Side-chain recognition on an AbiTii domain-containing protein

A phenylalanine projects from a helix of the target, an AbiTii domain-containing protein from an unclassified Pseudanabaena, and a 92-residue minibinder is modelled around its ring.

Target sequence: MLDAHSFDTVLLALESEPPAEALDEIGNGIRSGSLSDALLKLHDFAQANGQTALSQWAIAELNGYATDVTYPSYRTVSLQYFDSSGQAISSLSEPYGSWPLLNGVQILELHIKYGLTLKLPPEILDFLSQACDRKVFGGHVSPNQIEQLIAAIRTEAINQLKAL

Starting binder: SHSPEYLEALREALVYVLRAEARSAGGLSEEEIEAVAEELVKEAESLPTEEVARSVWIMVQGLYAKAKVVSDDGETAIIRDANGVEYRLKRQ

This is the structural model for those sequences.
């Protein structure tokens, strides 16, 4: 029965709950492993340790952002539009080239592997083609930009770990 | 001023987007979707084409953001948006 030091005892218990080995494992996974796996572990760790903002960030990066939610600026990529002959449509790329890529990391990792060329539904293509007065085929995000986005997520995750 | 062809293409794009939203969140009948699309076309009639195109594009990326992985066999992946449109991706 240790009432006299209950505040200090609670503080010591709270400080000792997150083991250094768990943080090292998460950090190593962020740097060199599957980012999807690392974000899940980071989410679980943050939730278990009362780090609500970090937990919410990790799960949002893992599963993706809704369009009505504030998302990090590093989620903005350049989208290049093409006509059916493969020519860039600069009139769309200049005013609409900043495009939030809000998919979760699992899908981003797919796009590194397979590339990203959006074949749009016919209704959308018909409208965009009318709007820009030429036939729009689709849009493209370069693999390098997707790799840079992944690297930005890794960097943010490491920064969040260091701030603990 | 916008041509009738432009306004009809816009209406069909908006119906596509609204239908996808109804399938993912529920709530709108086909009649309600068509009524909302007509209201939005009416509002868009006075807007520059570029602003309308940007708005449509933002709505489309919202549909893409909700896409889910259906399969990934290492050579081909399939993802599906909220309207059930599948995108086949092939390893390069």

All structures and outcomes here come from computation, with no assay behind them.

The phenylalanine is target F127, which meets binder helices 1 and 3. Helix 3 continues past target Y96 and W99 to N103, while the binder's strands lie against target L110, K113 and Y114. Every replacement is in the binder, and each variant is compared with the reference, the best design so far.

1. The first variant is V52→T, and the predicted call is greatly reduced binding. V52, in helix 3, packs on target F127, whereas the variant cannot be placed reliably on the target. Threonine has nearly the shape of valine but trades a methyl for a hydroxyl, which is probably costly to bury against an aromatic ring.

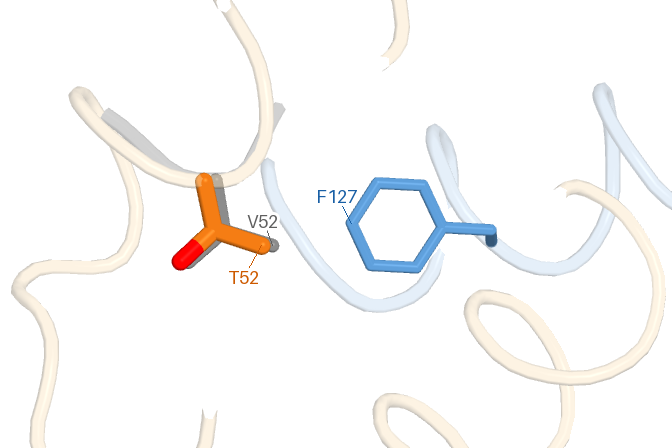
V52→T beside target F127, with the variant laid onto the earlier pose; in close-ups the old side chain is gray, the new one orange and the target's residues blue. These views use one predicted model apiece and draw its polar contacts as dashes; the text goes by what most predictions agree on, which may be fewer bonds.

2. With V56→W, W57→F and Q92→E, predicted affinity is diminished. In helix 3, V56 rests on target F127, and W57 packs on target L79, W99 and L120 and hydrogen-bonds to target Y81; terminal Q92 only grazes the target. No dependable pose emerges. Crowding at 56 or loss of the indole at 57 could be responsible, but the effects cannot be separated.

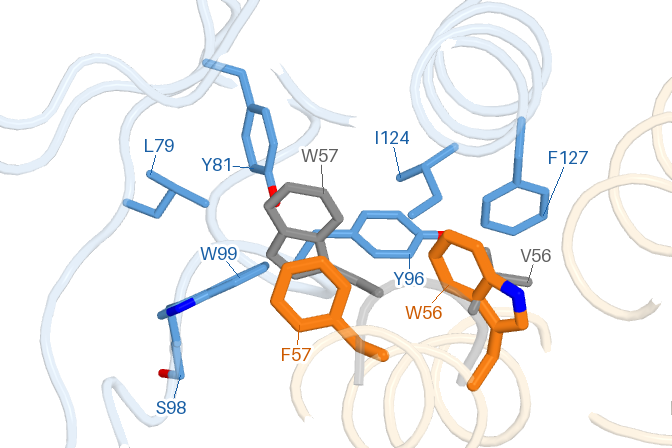
W57→F and V56→W, with target Y81, W99 and F127 among the residues drawn.

3. The K90→E variant shows improved binding in the prediction. Position 90, in strand 3, only brushes target Y114 before and after, so its contacts do not explain the gain. The charge reversal may suit a region containing target K113 and K119. E90 is carried forward in the new reference.

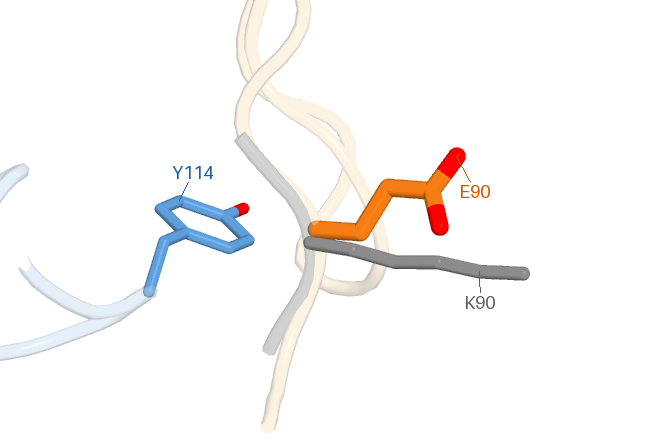
K90→E near target Y114.

4. The computed affinity of the variant with S3→F, A77→V and Y87→I comes out behind. A77, in strand 2, packs on target L110 and Y114, but V77 makes no lasting contact; positions 3 and 87 are marginal throughout. The binder shifts, gaining a salt bridge from E90 to target K119 but losing the one from D72 to target K113, along with packing by I58 and L89. Valine may be too bulky here, though it is not tested alone.

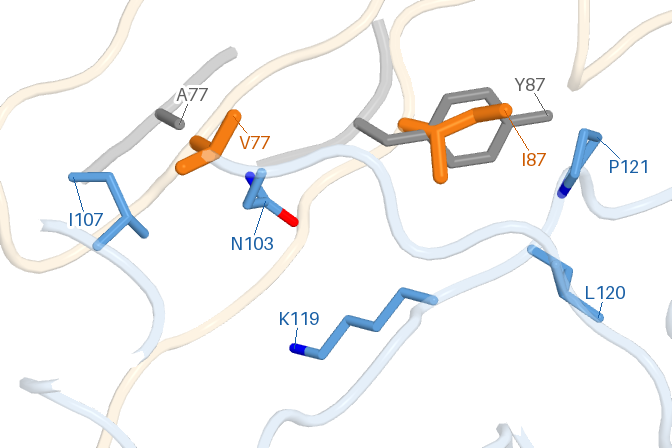
A77→V and Y87→I near target I107, K119 and P121, with the old binder laid onto the new pose.

5. For E90→F, the prediction is weaker binding. The ring, like the glutamate, scarcely reaches target Y114. Elsewhere, binder Q61 and Q92 gain packing on target P100 and Y114 respectively, while binder R91 leaves target K113. These changes give no clear explanation, although glutamate's lead over both lysine and phenylalanine is consistent with a preference for negative charge.

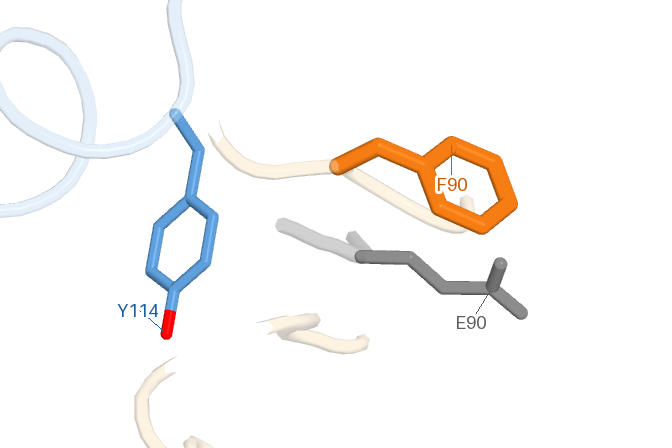
E90→F near target Y114.

6. Under Y64→L, modelled affinity falls sharply. Y64, in helix 3, packs on target N103 and L118 and hydrogen-bonds to target H111. Leucine keeps only the separate backbone hydrogen bond to target N103, and new packing of binder Q61 on target L102 does not compensate. The site appears to need the reach of the ring, its hydroxyl, or both.

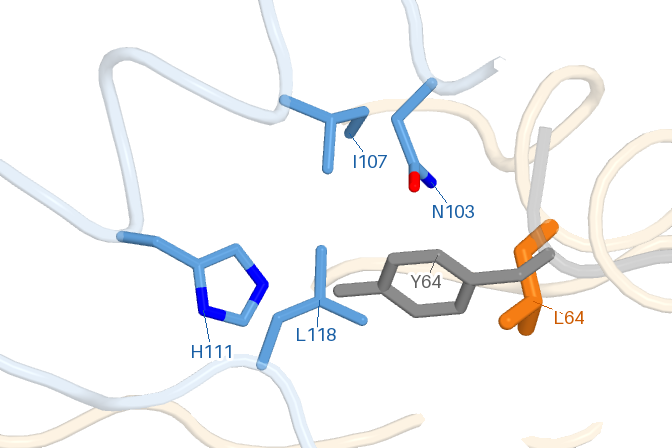
Y64→L among target N103, I107, H111 and L118.

7. The variant combining E51→V and Y64→I shows much poorer predicted binding, and its placement is uncertain. E51, in helix 3, has no steady partner on the target. Suspicion therefore falls on I64, which like leucine lacks the ring and hydroxyl that engage target L118 and H111, though V51 may contribute.

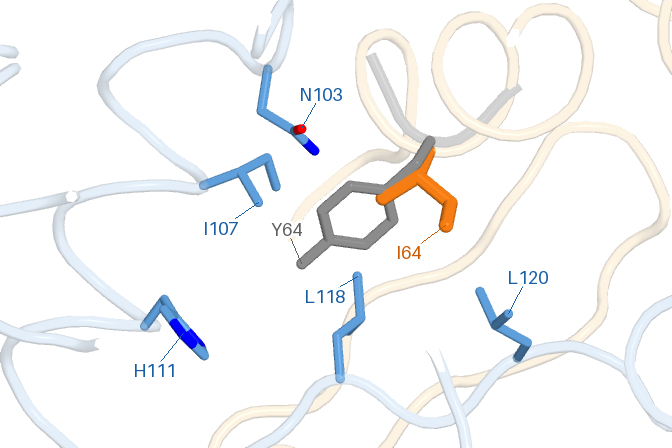
Y64→I among target N103, H111, L118 and L120.

8. The expected affinity with Y64→Q and G74→Y comes out far behind, without a reliable pose. Glutamine can form hydrogen bonds but offers target L118 no aromatic face. G74, in a binder loop, hydrogen-bonds through its backbone to target Y114, and tyrosine may resist a conformation that glycine adopts easily. Either replacement could account for the loss.

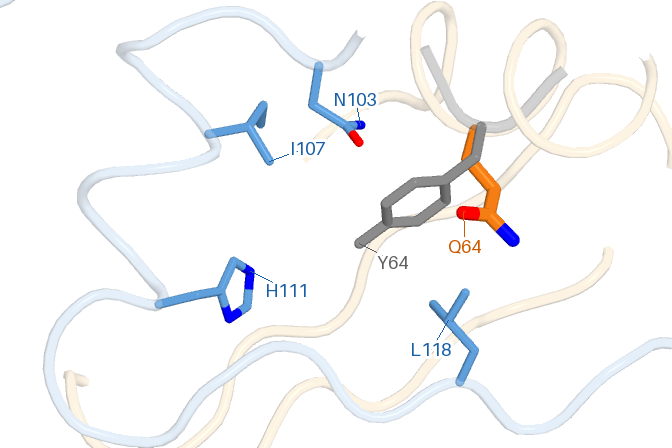
Y64→Q among target N103, I107, H111 and L118.

9. Taken together, E5→K, A9→V and Y64→I are predicted to reduce binding greatly. In helix 1, E5 skims target Q130, while A9 packs on target F127 and Q130, where a branched side chain might crowd. No trustworthy complex is available to check this, and removing the tyrosine at 64 may be explanation enough.

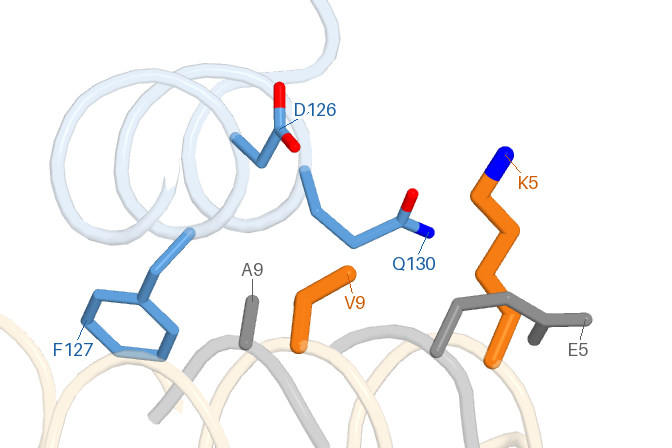
A9→V and E5→K beside target D126, F127 and Q130.

10. With A53→G, computed affinity is severely diminished. The methyl of A53, in helix 3, packs on target F127, and without it the binder finds no settled position. Glycine both removes nonpolar surface and makes a helix more flexible, and either effect could loosen the fit around the ring.

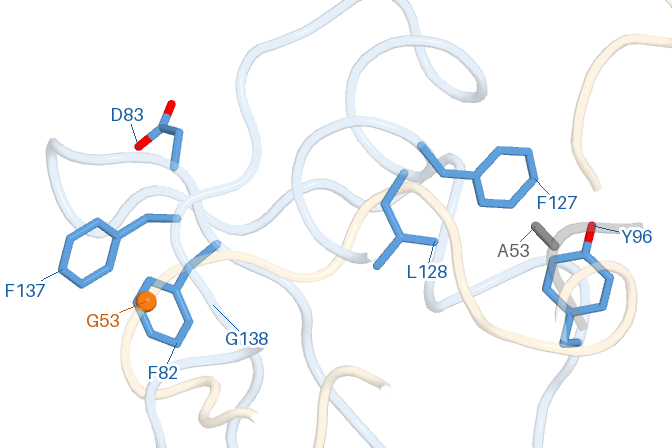
A53→G near target Y96, F127 and L128, with the variant laid onto the earlier pose.

11. The I58→F variant shows reduced binding in the model. I58, in helix 3, packs on target T67, whereas the larger ring lies on target P100. Binder W57 gains packing and a hydrogen bond with target Y81, and binder R91 loses its packing on target K113. The contacts do not show why this exchange is unfavorable.

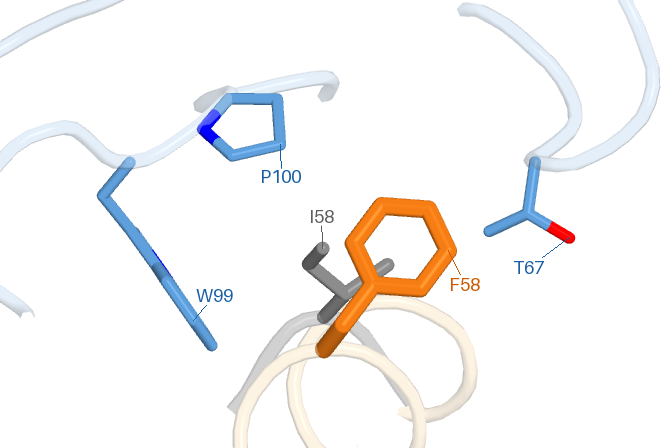
I58→F near target T67, W99 and P100.

12. The predicted affinity of the R54→M variant comes out about even, and the reference stands. In the reference, R54 of helix 3 only lightly touches target Y96, S98 and W99. Methionine packs on target P95, while binder A65 loses contact with target L102. The positive charge at 54 seems dispensable.

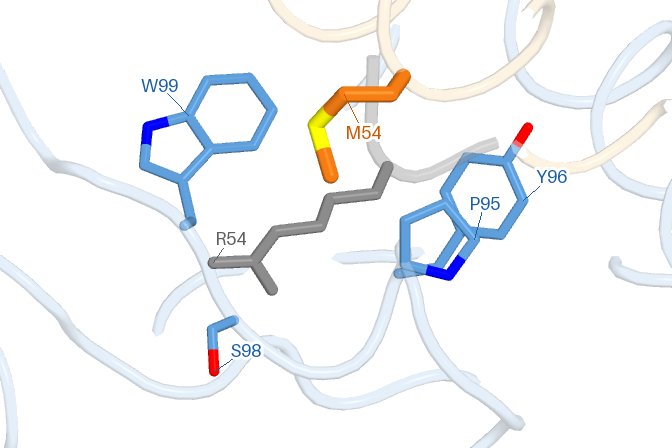
R54→M near target P95, Y96, S98 and W99.

13. For E50→Q with Q92→W, the predicted call is reduced binding. E50, in helix 3, grazes target Y96, and Q50 packs on target P95. At the terminus, Q92 lies on target G115, whereas tryptophan reaches target F82, T117 and H140. Meanwhile, binder L89 leaves target Y114 and binder R91 leaves target K113, suggesting that the new contacts come at the expense of existing ones.

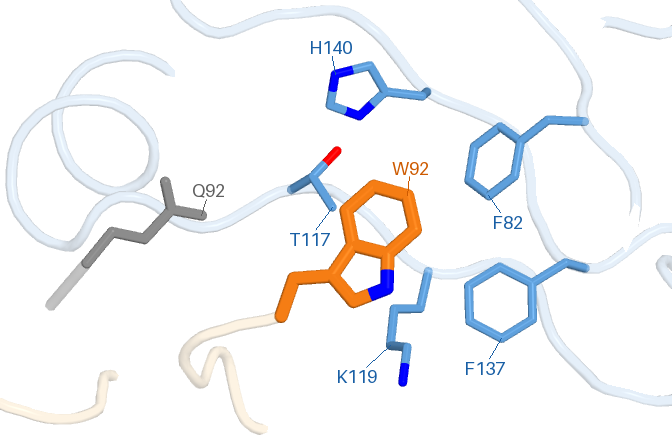
Q92→W near target F82, T117 and H140, with the old binder laid onto the new pose.

14. With A9→K, Y64→F and Q92→M, expected affinity drops steeply, and no convincing pose remains. Phenylalanine keeps the ring at 64 but lacks the hydroxyl that bonds to target H111. However, lysine also puts a long, charged chain where A9 meets target F127, and methionine alters the terminus beside target G115, so the hydroxyl's own contribution stays unresolved.

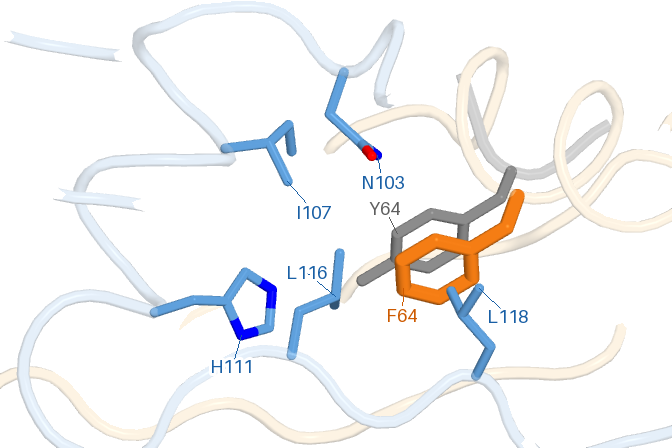
Y64→F among target N103, H111, L116 and L118.

15. The variant carrying E50→P and Y64→M shows far weaker predicted binding and no assured placement. Proline restricts the backbone early in helix 3, near target Y96. Methionine is long and nonpolar, but offers neither a flat face for target L118 nor a hydroxyl for target H111. The result fits the other replacements at 64, though proline may share the blame.

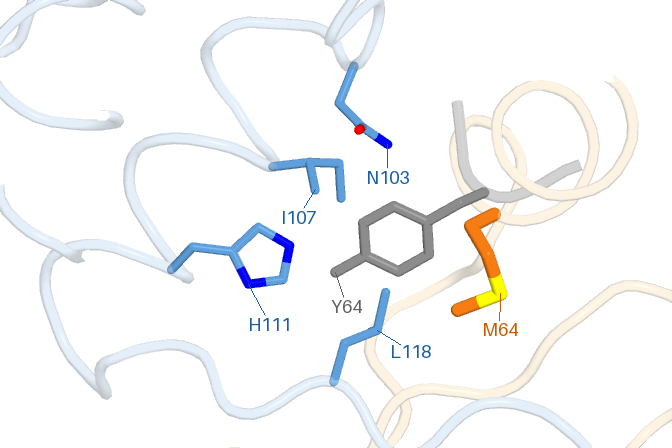
Y64→M among target N103, I107, H111 and L118.

16. The computed affinity with A53→I and G62→N, both in helix 3, comes out far ahead. Where A53 packs on target F127, isoleucine also reaches target Y96 and A131. N62 packs on target T67, which glycine hardly touches, while binder I58 gives up that contact. Binder W57 gains a hydrogen bond to the backbone of target Y96, and binder V60 and Q61 gain packing on target W99 and P100 respectively. Fuller nonpolar packing at 53 would fit the glycine result, but the credit belongs to the pair, and both enter the reference.

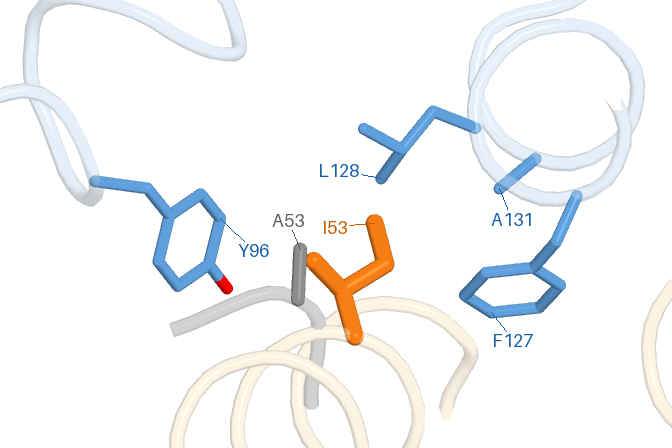
A53→I among target Y96, F127, L128 and A131.

17. For W57→L, I58→D and L89→R, the prediction is enhanced binding. Leucine keeps the packing of W57 on target Y96 and W99 while losing its hydrogen bonds to target Y81 and the Y96 backbone, which thus appear dispensable here. Position 58 has no steady contact before or after. In strand 3, L89 packs on target L110 and L116, whereas the longer arginine lies on target Y114 and L116, and binder I79 now covers target L110. The gain may reflect this repacking, but no replacement is isolated. All three are kept.

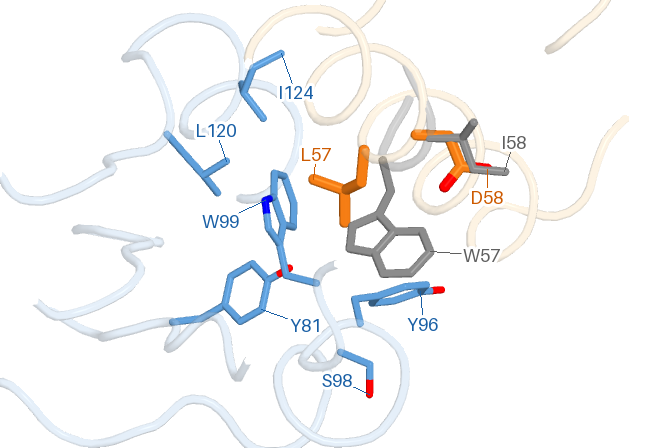
W57→L and I58→D near target Y81, Y96, W99 and L120.

This last variant is the best overall. It carries A53→I, W57→L, I58→D, G62→N, L89→R and K90→E, has a confidently modelled interface, and is predicted to bind far better than the start.

Final binder: SHSPEYLEALREALVYVLRAEARSAGGLSEEEIEAVAEELVKEAESLPTEEVIRSVLDMVQNLYAKAKVVSDDGETAIIRDANGVEYRRERQ

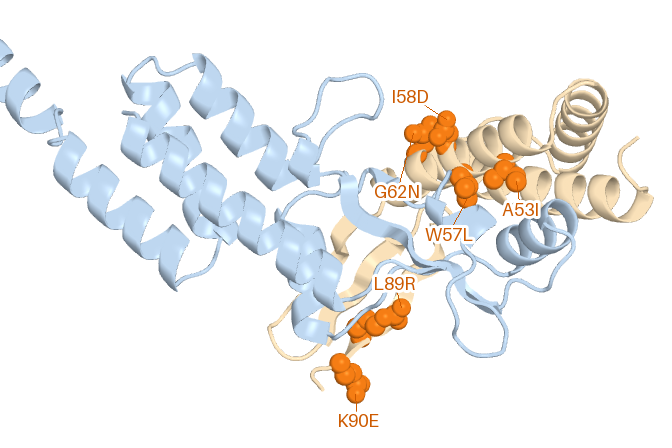
The final complex, with the target pale blue, the binder pale orange and side chains that differ from the start as orange spheres.

The predictions favor, first, a nonpolar enclosure for target F127. Binder Y6, A9, L10, A13, V52, I53 and V56 provide it, with I53 also reaching target Y96, L128 and A131. A hydroxyl at 52 and glycine at 53 are to be avoided.

They also favor tyrosine at binder position 64, since every variant lacking it fares far worse, although only leucine is tested alone. In the final model it packs on target L118 and hydrogen-bonds to target N103 and the backbone of target K119, with the bond to target H111 no longer seen. Between these two anchors, the favored design covers target W99 with L57, V60 and Q61, and its polar N62 hydrogen-bonds to target T67.

On the strands, it sets nonpolar V69 and I79 against target L110, small A77 and long R89 against target Y114, and acidic D72 in a salt bridge with target K113. Glutamate is preferred at 90 for reasons the contacts leave open, and position 54 accepts arginine or methionine. Added aromatic bulk at the margins is disfavored: phenylalanine at 58 or 90 lowers predicted affinity, as does the variant with tryptophan at 92.